# A nanobody against an Enterobacter cloacae tail fiber assembly protein

The site on this Enterobacter cloacae tail fiber assembly protein posed a problem of mixed chemistry. Its helices exposed leucines and isoleucines beside amides and acidic groups, and an adjoining loop carried arginines. A binder had to cover hydrocarbon while compensating the polar groups it deprived of water.

Target sequence: MSGYMWGGGIKPREYSSEEYIEKAGSTKKELIANALSQISVIQLKLQSGRRLSESETEKLNITLDYIDEVENIDISMAPNVQWPTSVDLS

Starting nanobody: QVQLVESGGGLVQAGGSLRLSCAASGATSSLKAMTWFRQAPGKEREFVAAVSRSGALATYLPSVKGRFTISRDNAKNTVYLQMSSLKPEDTAVYYCGGLEIMISTDEDDVDYWGQGTQVTVSS

Co-folded model of the target and the binder:
Amino acid sequence: MSGYMWGGGIKPREYSSEEYIEKAGSTKKELIANALSQISVIQLKLQSGRRLSESETEKLNITLDYIDEVENIDISMAPNVQWPTSVDLS
Amino acid sequence: QVQLVESGGGLVQAGGSLRLSCAASGATSSLKAMTWFRQAPGKEREFVAAVSRSGALATYLPSVKGRFTISRDNAKNTVYLQMSSLKPEDTAVYYCGGLEIMISTDEDDVDYWGQGTQVTVSS
Repeated sequence: MSGYMWGGGIKPREYSSEEYIEKAGSTKKELIANALSQISVIQLKLQSGRRLSESETEKLNITLDYIDEVENIDISMAPNVQWPTSVDLS
Repeated sequence: QVQLVESGGGLVQAGGSLRLSCAASGATSSLKAMTWFRQAPGKEREFVAAVSRSGALATYLPSVKGRFTISRDNAKNTVYLQMSSLKPEDTAVYYCGGLEIMISTDEDDVDYWGQGTQVTVSS
């Protein structure tokens, strides 16, 4: 029968290089997924062969440039990684 | 200036597989996307697949979706088209394209073309 506890005390954890790299890899994937979600309608238009407006083209290119920057981050340098600043993509 | 060189074409039986490669050289940092088109005898050139620089976004001609996969090796500046479950109607010259402005399915948006590689699928 479980007693209801209690949060444990908070202790700093030392992470291995591999653990820092794994955390950075997860961050990279999340940033890319979030960026792609911002252009989901544009992706559908591309797959259907529809022309994009000038503003849609600009948003697509800004988003893909951001994704390229994120992909180029060397996660082997974790935890010393600087993620690109997310800019309003509207 | 960007140069594109395709390779990997050939003769293959229906149901078979083939991988095309397109090596890019020159000012390749100017490219936003790479694409494959194909042209069968007597037909217009048609879009097959495109991939963004990082590989995060790819789009396909509906009739090849699920059978063809476009991918990139950024270290080698090479784009690939993995073709599986090939059908005789896939017979065509396959062209690699480079796009400076945006990923697109429109051949008029392609800035650089390769010379093409022949794929022949026999029944």

Every structure and outcome here came from computation, and none from an assay. Numbering is sequential along each chain, with no antibody scheme, and residues belong to the binder unless marked as the target's. Each step began from the best design so far, and its replacements were carried forward only where stated.

## Step 1. Positions 56, 57 and 103

The replacements were A to I at position 56, L to F at 57 and I to E at 103. In CDR2, A56 lay against target L36 and I67, and L57 against target Q43 and L64. In CDR3, I103 grazed target L46, L60 and L64.

Computed against the starting design, the outcome was strongly negative for binding. No reliable complex emerged. A charge near those leucines may have been costly, but its effect was not isolated.

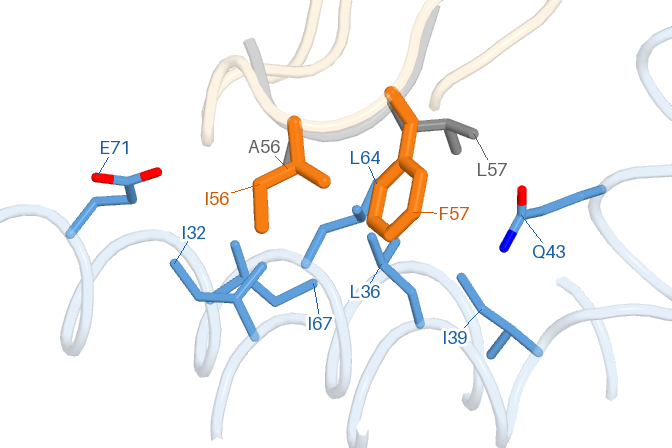
Replacements at 56 and 57 overlaid on the earlier pose near target L36, L64 and I67, with old side chains gray, new ones orange and target residues blue. Each close-up shows one of several predicted models, with close polar atoms joined by dashes; the discussion ignores those that don't recur across predictions.

## Step 2. Positions 53, 105 and 109

This step combined R to K at position 53, T to K at 105 and D to N at 109. R53 in CDR2 formed a salt bridge with target D68. In CDR3, T105 brushed target L46 and G49, and D109 paired with target R51.

With these in place, the modelled binder appeared to underperform the start badly, and its placement was uncertain. Lysine may have imitated arginine poorly, or a less negative CDR3 may have suited target R51 less well.

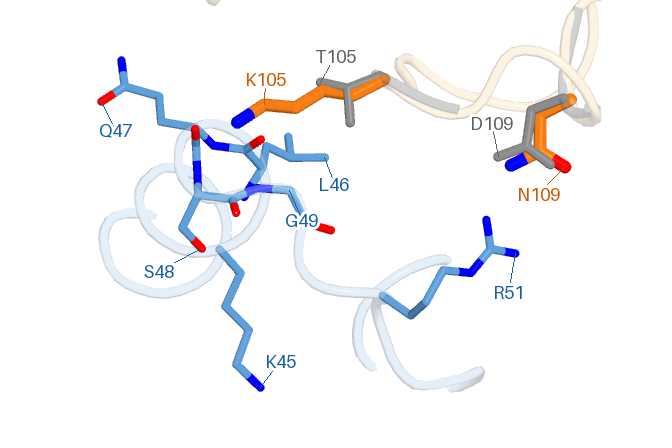
Replacements at 105 and 109 overlaid on the earlier pose near target L46, G49 and R51.

## Step 3. Positions 53, 54 and 59

CDR2 received R to E at position 53, S to A at 54 and T to Y at 59. R53 paired with target D68, while S54 made a backbone hydrogen bond to that aspartate and touched target E71. T59 skimmed target L46 and Q47.

Following these replacements, the binder was predicted to bind far less tightly. Its contacts could not be assigned, though repulsion between E53 and target D68 was plausible.

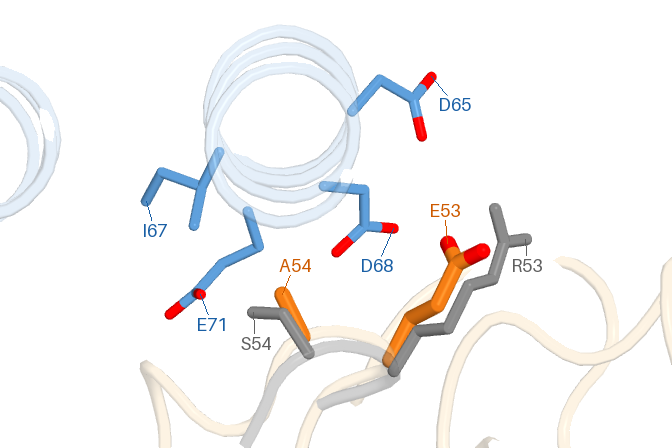
Replacements at 53 and 54 overlaid on the earlier pose near target D68 and E71.

## Step 4. Positions 52, 53 and 101

Next came S to N at position 52, R to Y at 53 and I to G at 101. S52 rested on target L64, R53 paired with target D68, and I101 in CDR3 made a backbone hydrogen bond to target N61.

Introducing them brought a steep decline in predicted binding, with no dependable docking. Tyrosine could not supply the salt bridge, and glycine may have loosened CDR3.

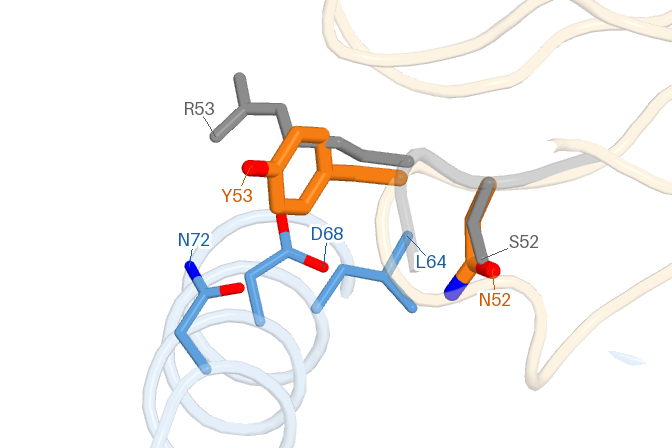
Replacements at 52 and 53 overlaid on the earlier pose near target L64 and D68.

## Step 5. Positions 32, 53 and 54

The replacements were K to F at position 32, R to H at 53 and S to K at 54. K32 in CDR1 formed a salt bridge with target D65, and R53 and S54 engaged target D68.

In the prediction, this variant seemed to bind much less strongly than the start, and its geometry was unresolved. The new lysine probably could not make up for removing both established cations.

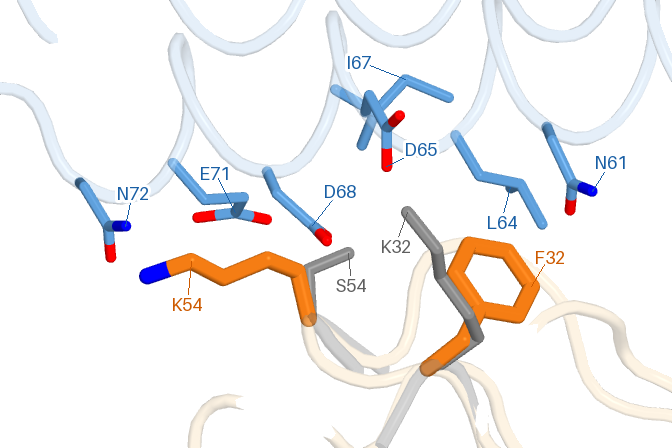
Replacements at 32 and 54 overlaid on the earlier pose near target D65, D68 and E71.

## Step 6. Positions 28, 56 and 57

This step joined T to I at position 28, A to I at 56 and L to F at 57. T28 in CDR1 had no lasting target contact. A56 touched target L36 and I67, and L57 touched target Q43 and L64.

As a variant of the start, this was a stronger predicted binder, and all three replacements were kept. I56 additionally reached target I32 and E71, and F57 added target I39, L46 and L60, while I28 stayed unengaged. The backbone hydrogen bond to target N61 passed from I101 to I103, which also settled on target L64. K65 met target Q47, whereas S52 and M102 lost their packing against target L64 and T57, respectively.

The larger side chains probably covered the hydrophobic face more fully. Step 1 had shared them, so E103 became the likelier cause of that loss, although position 28 also differed.

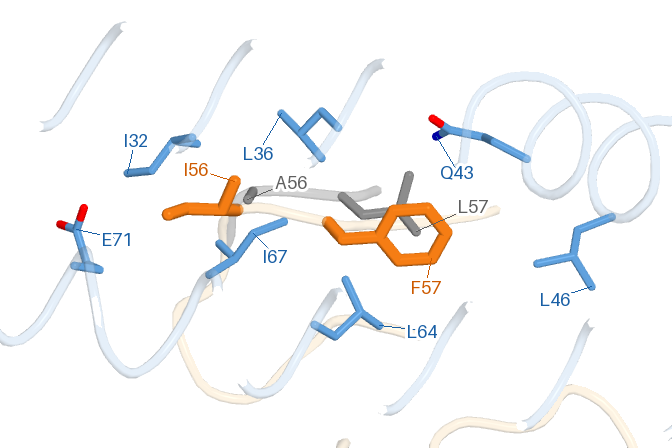
Replacements at 56 and 57 with target I32, L36, L46, L64 and I67.

## Step 7. Positions 57, 59 and 103

The replacements were F to A at position 57, T to S at 59 and I to P at 103. F57 covered the hydrophobic face, T59 skimmed target L46 and Q47, and I103 touched target L60 and L64 while hydrogen bonding to target N61.

Computed against the step 6 design, the outcome was sharply negative for binding, without a credible complex. Alanine presumably left a gap, and proline, which lacks a backbone NH, may have disturbed CDR3.

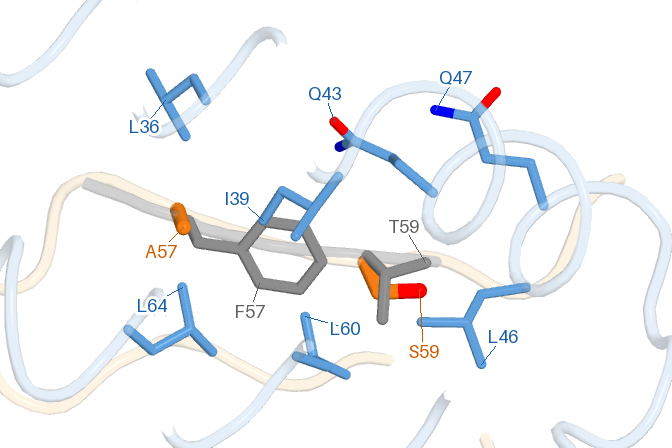
Replacements at 57 and 59 overlaid on the earlier pose near target Q43, L46 and Q47.

## Step 8. Positions 52, 57 and 102

Here the binder received S to G at position 52, F to S at 57 and M to S at 102. S52 only grazed target L64, F57 pressed against it and its neighbors, and M102 lay on target N61.

With these in place, the modelled binder fell far short of the best design so far. No arrangement was convincing, perhaps because a small polar serine could not replace the ring among leucines.

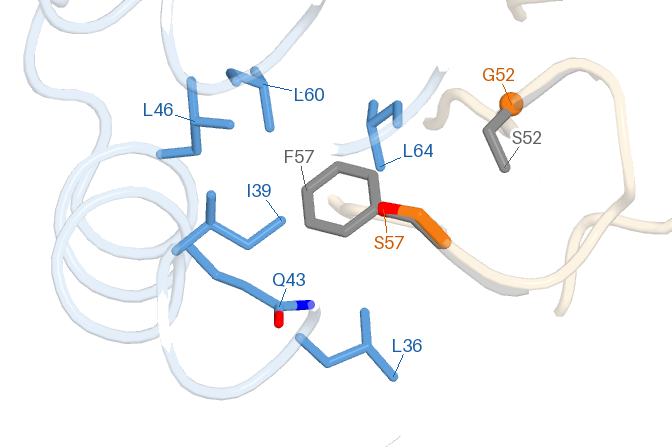
Replacements at 52 and 57 overlaid on the earlier pose near target I39, L60 and L64.

## Step 9. Positions 56, 57 and 58

CDR2 received I to P at position 56, F to L at 57 and A to V at 58. I56 and F57 spanned the hydrophobic face, and A58 made a backbone hydrogen bond to target Q43.

Following these replacements, binding was expected to be much weaker, and the new contacts were uncertain. All three positions stayed nonpolar, suggesting that side-chain shape or backbone geometry also mattered.

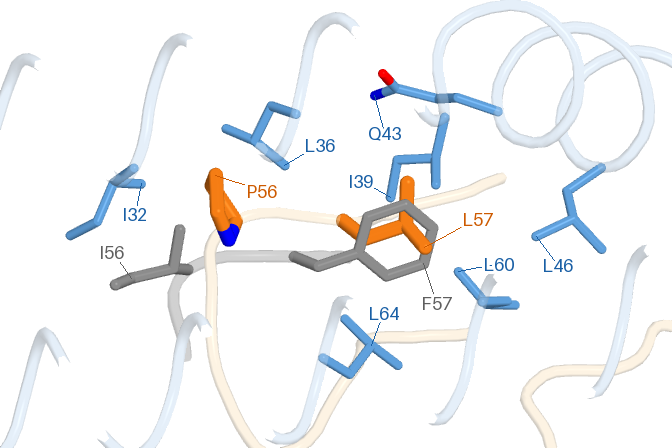
Replacements at 56 and 57 with target I32, L36, I39 and L64.

## Step 10. Positions 53, 54 and 57

This step combined R to K at position 53, S to E at 54 and F to H at 57. R53 paired with target D68, S54 hydrogen bonded to it, and F57 lay among the target's leucines.

Introducing them produced a large fall in computed binding and no trustworthy placement. The target's acids may have repelled glutamate, and histidine offered a more polar ring to a hydrocarbon surface.

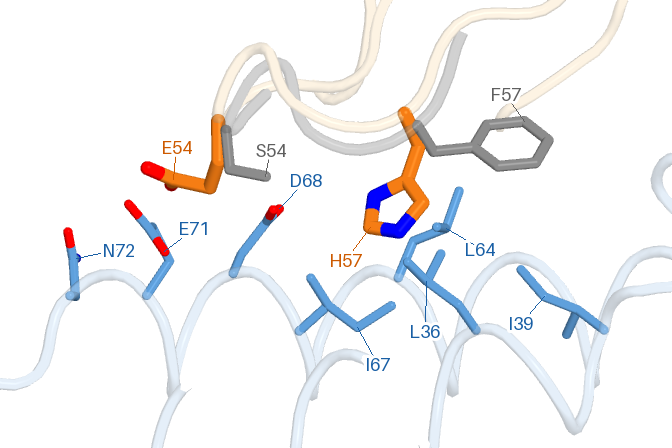
Replacements at 54 and 57 overlaid on the earlier pose near target L64, D68 and E71.

## Step 11. Positions 32, 58 and 105

The replacements were K to R at position 32, A to I at 58 and T to Y at 105. K32 paired with target D65, A58 made a backbone hydrogen bond to target Q43, and T105 scarcely reached target L46.

The modelled variant seemed to bind far more strongly than the best design so far, and all three were kept. R32 preserved the salt bridge and also lay against target N61, I58 retained the backbone bond, and Y105 rested on target L46. M102 took over the bond to target N61 from I103 and touched target L64. T59 replaced K65 against target Q47, and S54 lost a hydrogen bond to target D68 while keeping its backbone one.

The longer reach of arginine and tyrosine plausibly helped, but no replacement could be credited alone.

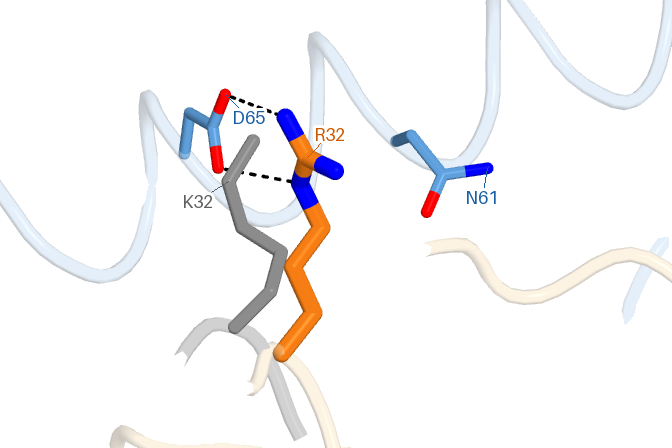
K to R at position 32 with target N61 and D65.

## Step 12. Positions 53, 54 and 104

Next came R to Y at position 53, S to R at 54 and S to Y at 104. R53 and S54 held target D68, and S104 lay against target R51.

As a variant of the step 11 design, this was a far weaker predicted binder with no settled orientation. Moving arginine along by one residue may have broken the ion pair, and bulk at either serine site may have caused crowding.

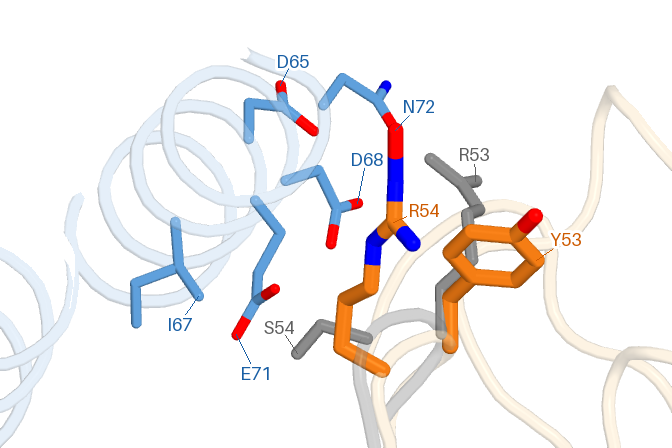
Replacements at 53 and 54 with target D65, D68 and E71.

## Step 13. Positions 56, 57 and 102

The replacements were I to A at position 56, F to L at 57 and M to Q at 102. I56 and F57 covered the hydrophobic face, while M102 engaged target N61 and L64.

Computed against the best design so far, the outcome was heavily negative for binding, leaving the contacts undefined. Restoring the smaller starting residues probably surrendered packing, though glutamine could have contributed.

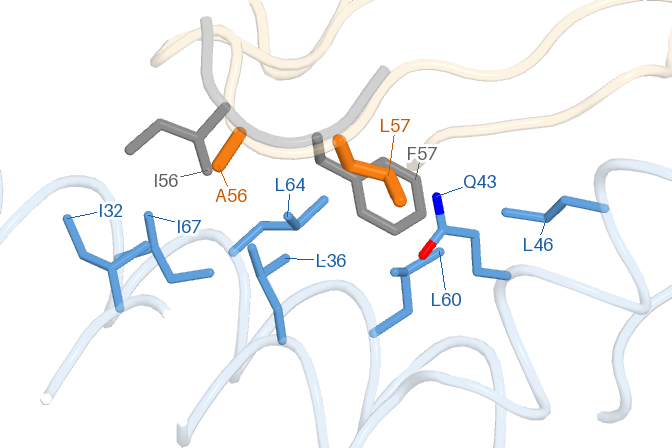
Replacements at 56 and 57 with target L36, L46, L60 and I67.

## Step 14. Positions 56, 101 and 105

This step joined I to V at position 56, I to G at 101 and Y to I at 105. I56 touched target I32, L36, I67 and E71, I101 brushed target T57 and N61, and Y105 covered target L46.

With these in place, the binder was predicted to trail the best design so far by a wide margin. No reliable structure showed why, but reduced packing and a more flexible CDR3 were both possible.

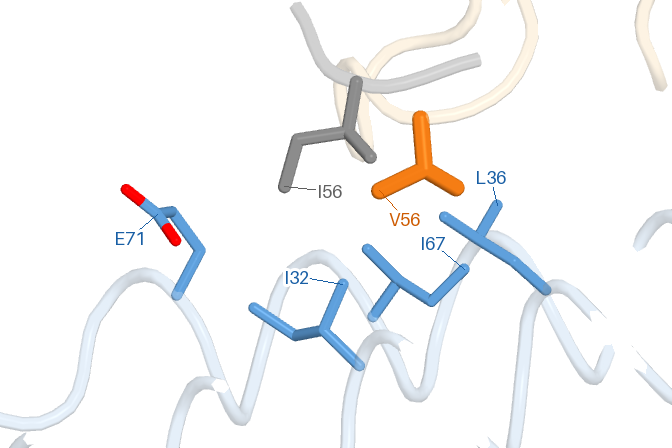
I to V at position 56 overlaid on the earlier pose near target I32, L36 and I67.

## Step 15. Positions 32, 59 and 104

The binder received R to N at position 32, T to R at 59 and S to M at 104. R32 engaged target N61 and D65, T59 touched target Q47, and S104 touched target R51.

Following these replacements, predicted binding was much looser and the complex poorly defined. Losing the salt bridge to target D65 was one likely cost, and the longer side chains may have fitted badly.

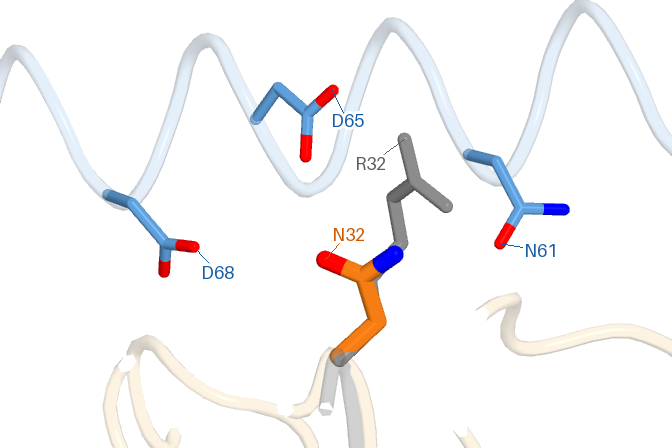
R to N at position 32 overlaid on the earlier pose near target N61 and D65.

## Step 16. Positions 59, 103 and 109

The replacements were T to N at position 59, I to E at 103 and D to A at 109. T59 touched target Q47, and D109 paired with target R51. I103 by now lay against target R51 and shared a backbone-to-backbone hydrogen bond with target L52.

Introducing them gave an improvement in predicted binding, and all three were kept. N59 and E103 preserved their predecessors' contacts, and E103 added a salt bridge to target R51, while A109 made no lasting contact.

The glutamate plausibly took over the role of D109. In step 1 it had been placed at a position facing leucines, whereas here it faced an arginine, which may explain the contrast. The accompanying replacements also differed.

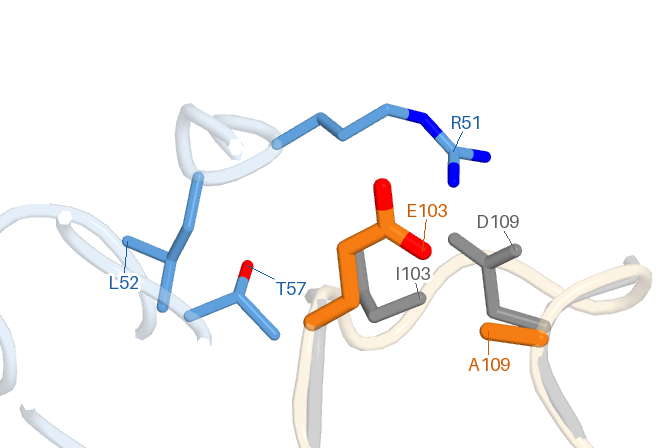
Replacements at 103 and 109 with target R51, L52 and T57.

## What this target wants from a binder

The best design overall combined steps 6, 11 and 16. It was predicted to bind far better than the start, with a confidently modelled interface.

Final sequence: QVQLVESGGGLVQAGGSLRLSCAASGAISSLRAMTWFRQAPGKEREFVAAVSRSGIFINYLPSVKGRFTISRDNAKNTVYLQMSSLKPEDTAVYYCGGLEIMESYDEDAVDYWGQGTQVTVSS

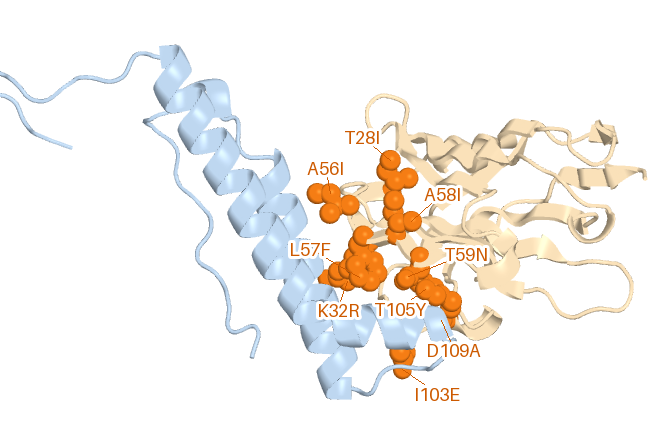
The whole final complex, with the target pale blue, the binder pale orange and side chains that differ from the start as orange spheres.

The predictions favored a bulky nonpolar center in CDR2: isoleucine at 56 against target I32, L36 and I67, and phenylalanine at 57 against target I39, L46, L60 and L64. M102 and Y105 extended this cover. Backbone hydrogen bonds tied binder positions 54, 58, 102 and 103 to target D68, Q43, N61 and L52, respectively.

Around that center they favored complementary charges. Arginines at 32 and 53 met target D65 and D68, with a small serine at 54, while acidic residues at 103, 106 and 108 surrounded target R51.

They disfavored variants that shrank 56 or 57, made 57 polar, removed the positive charge at 32, replaced R53, enlarged S54 or S104, or put glycine or proline into the contacting loops. Because replacements always came in groups, each preference remains an inference. Glutamate at 103 appeared in a favored design only where that position faced target R51, so the predictions supported adding a charge where a partner awaited it.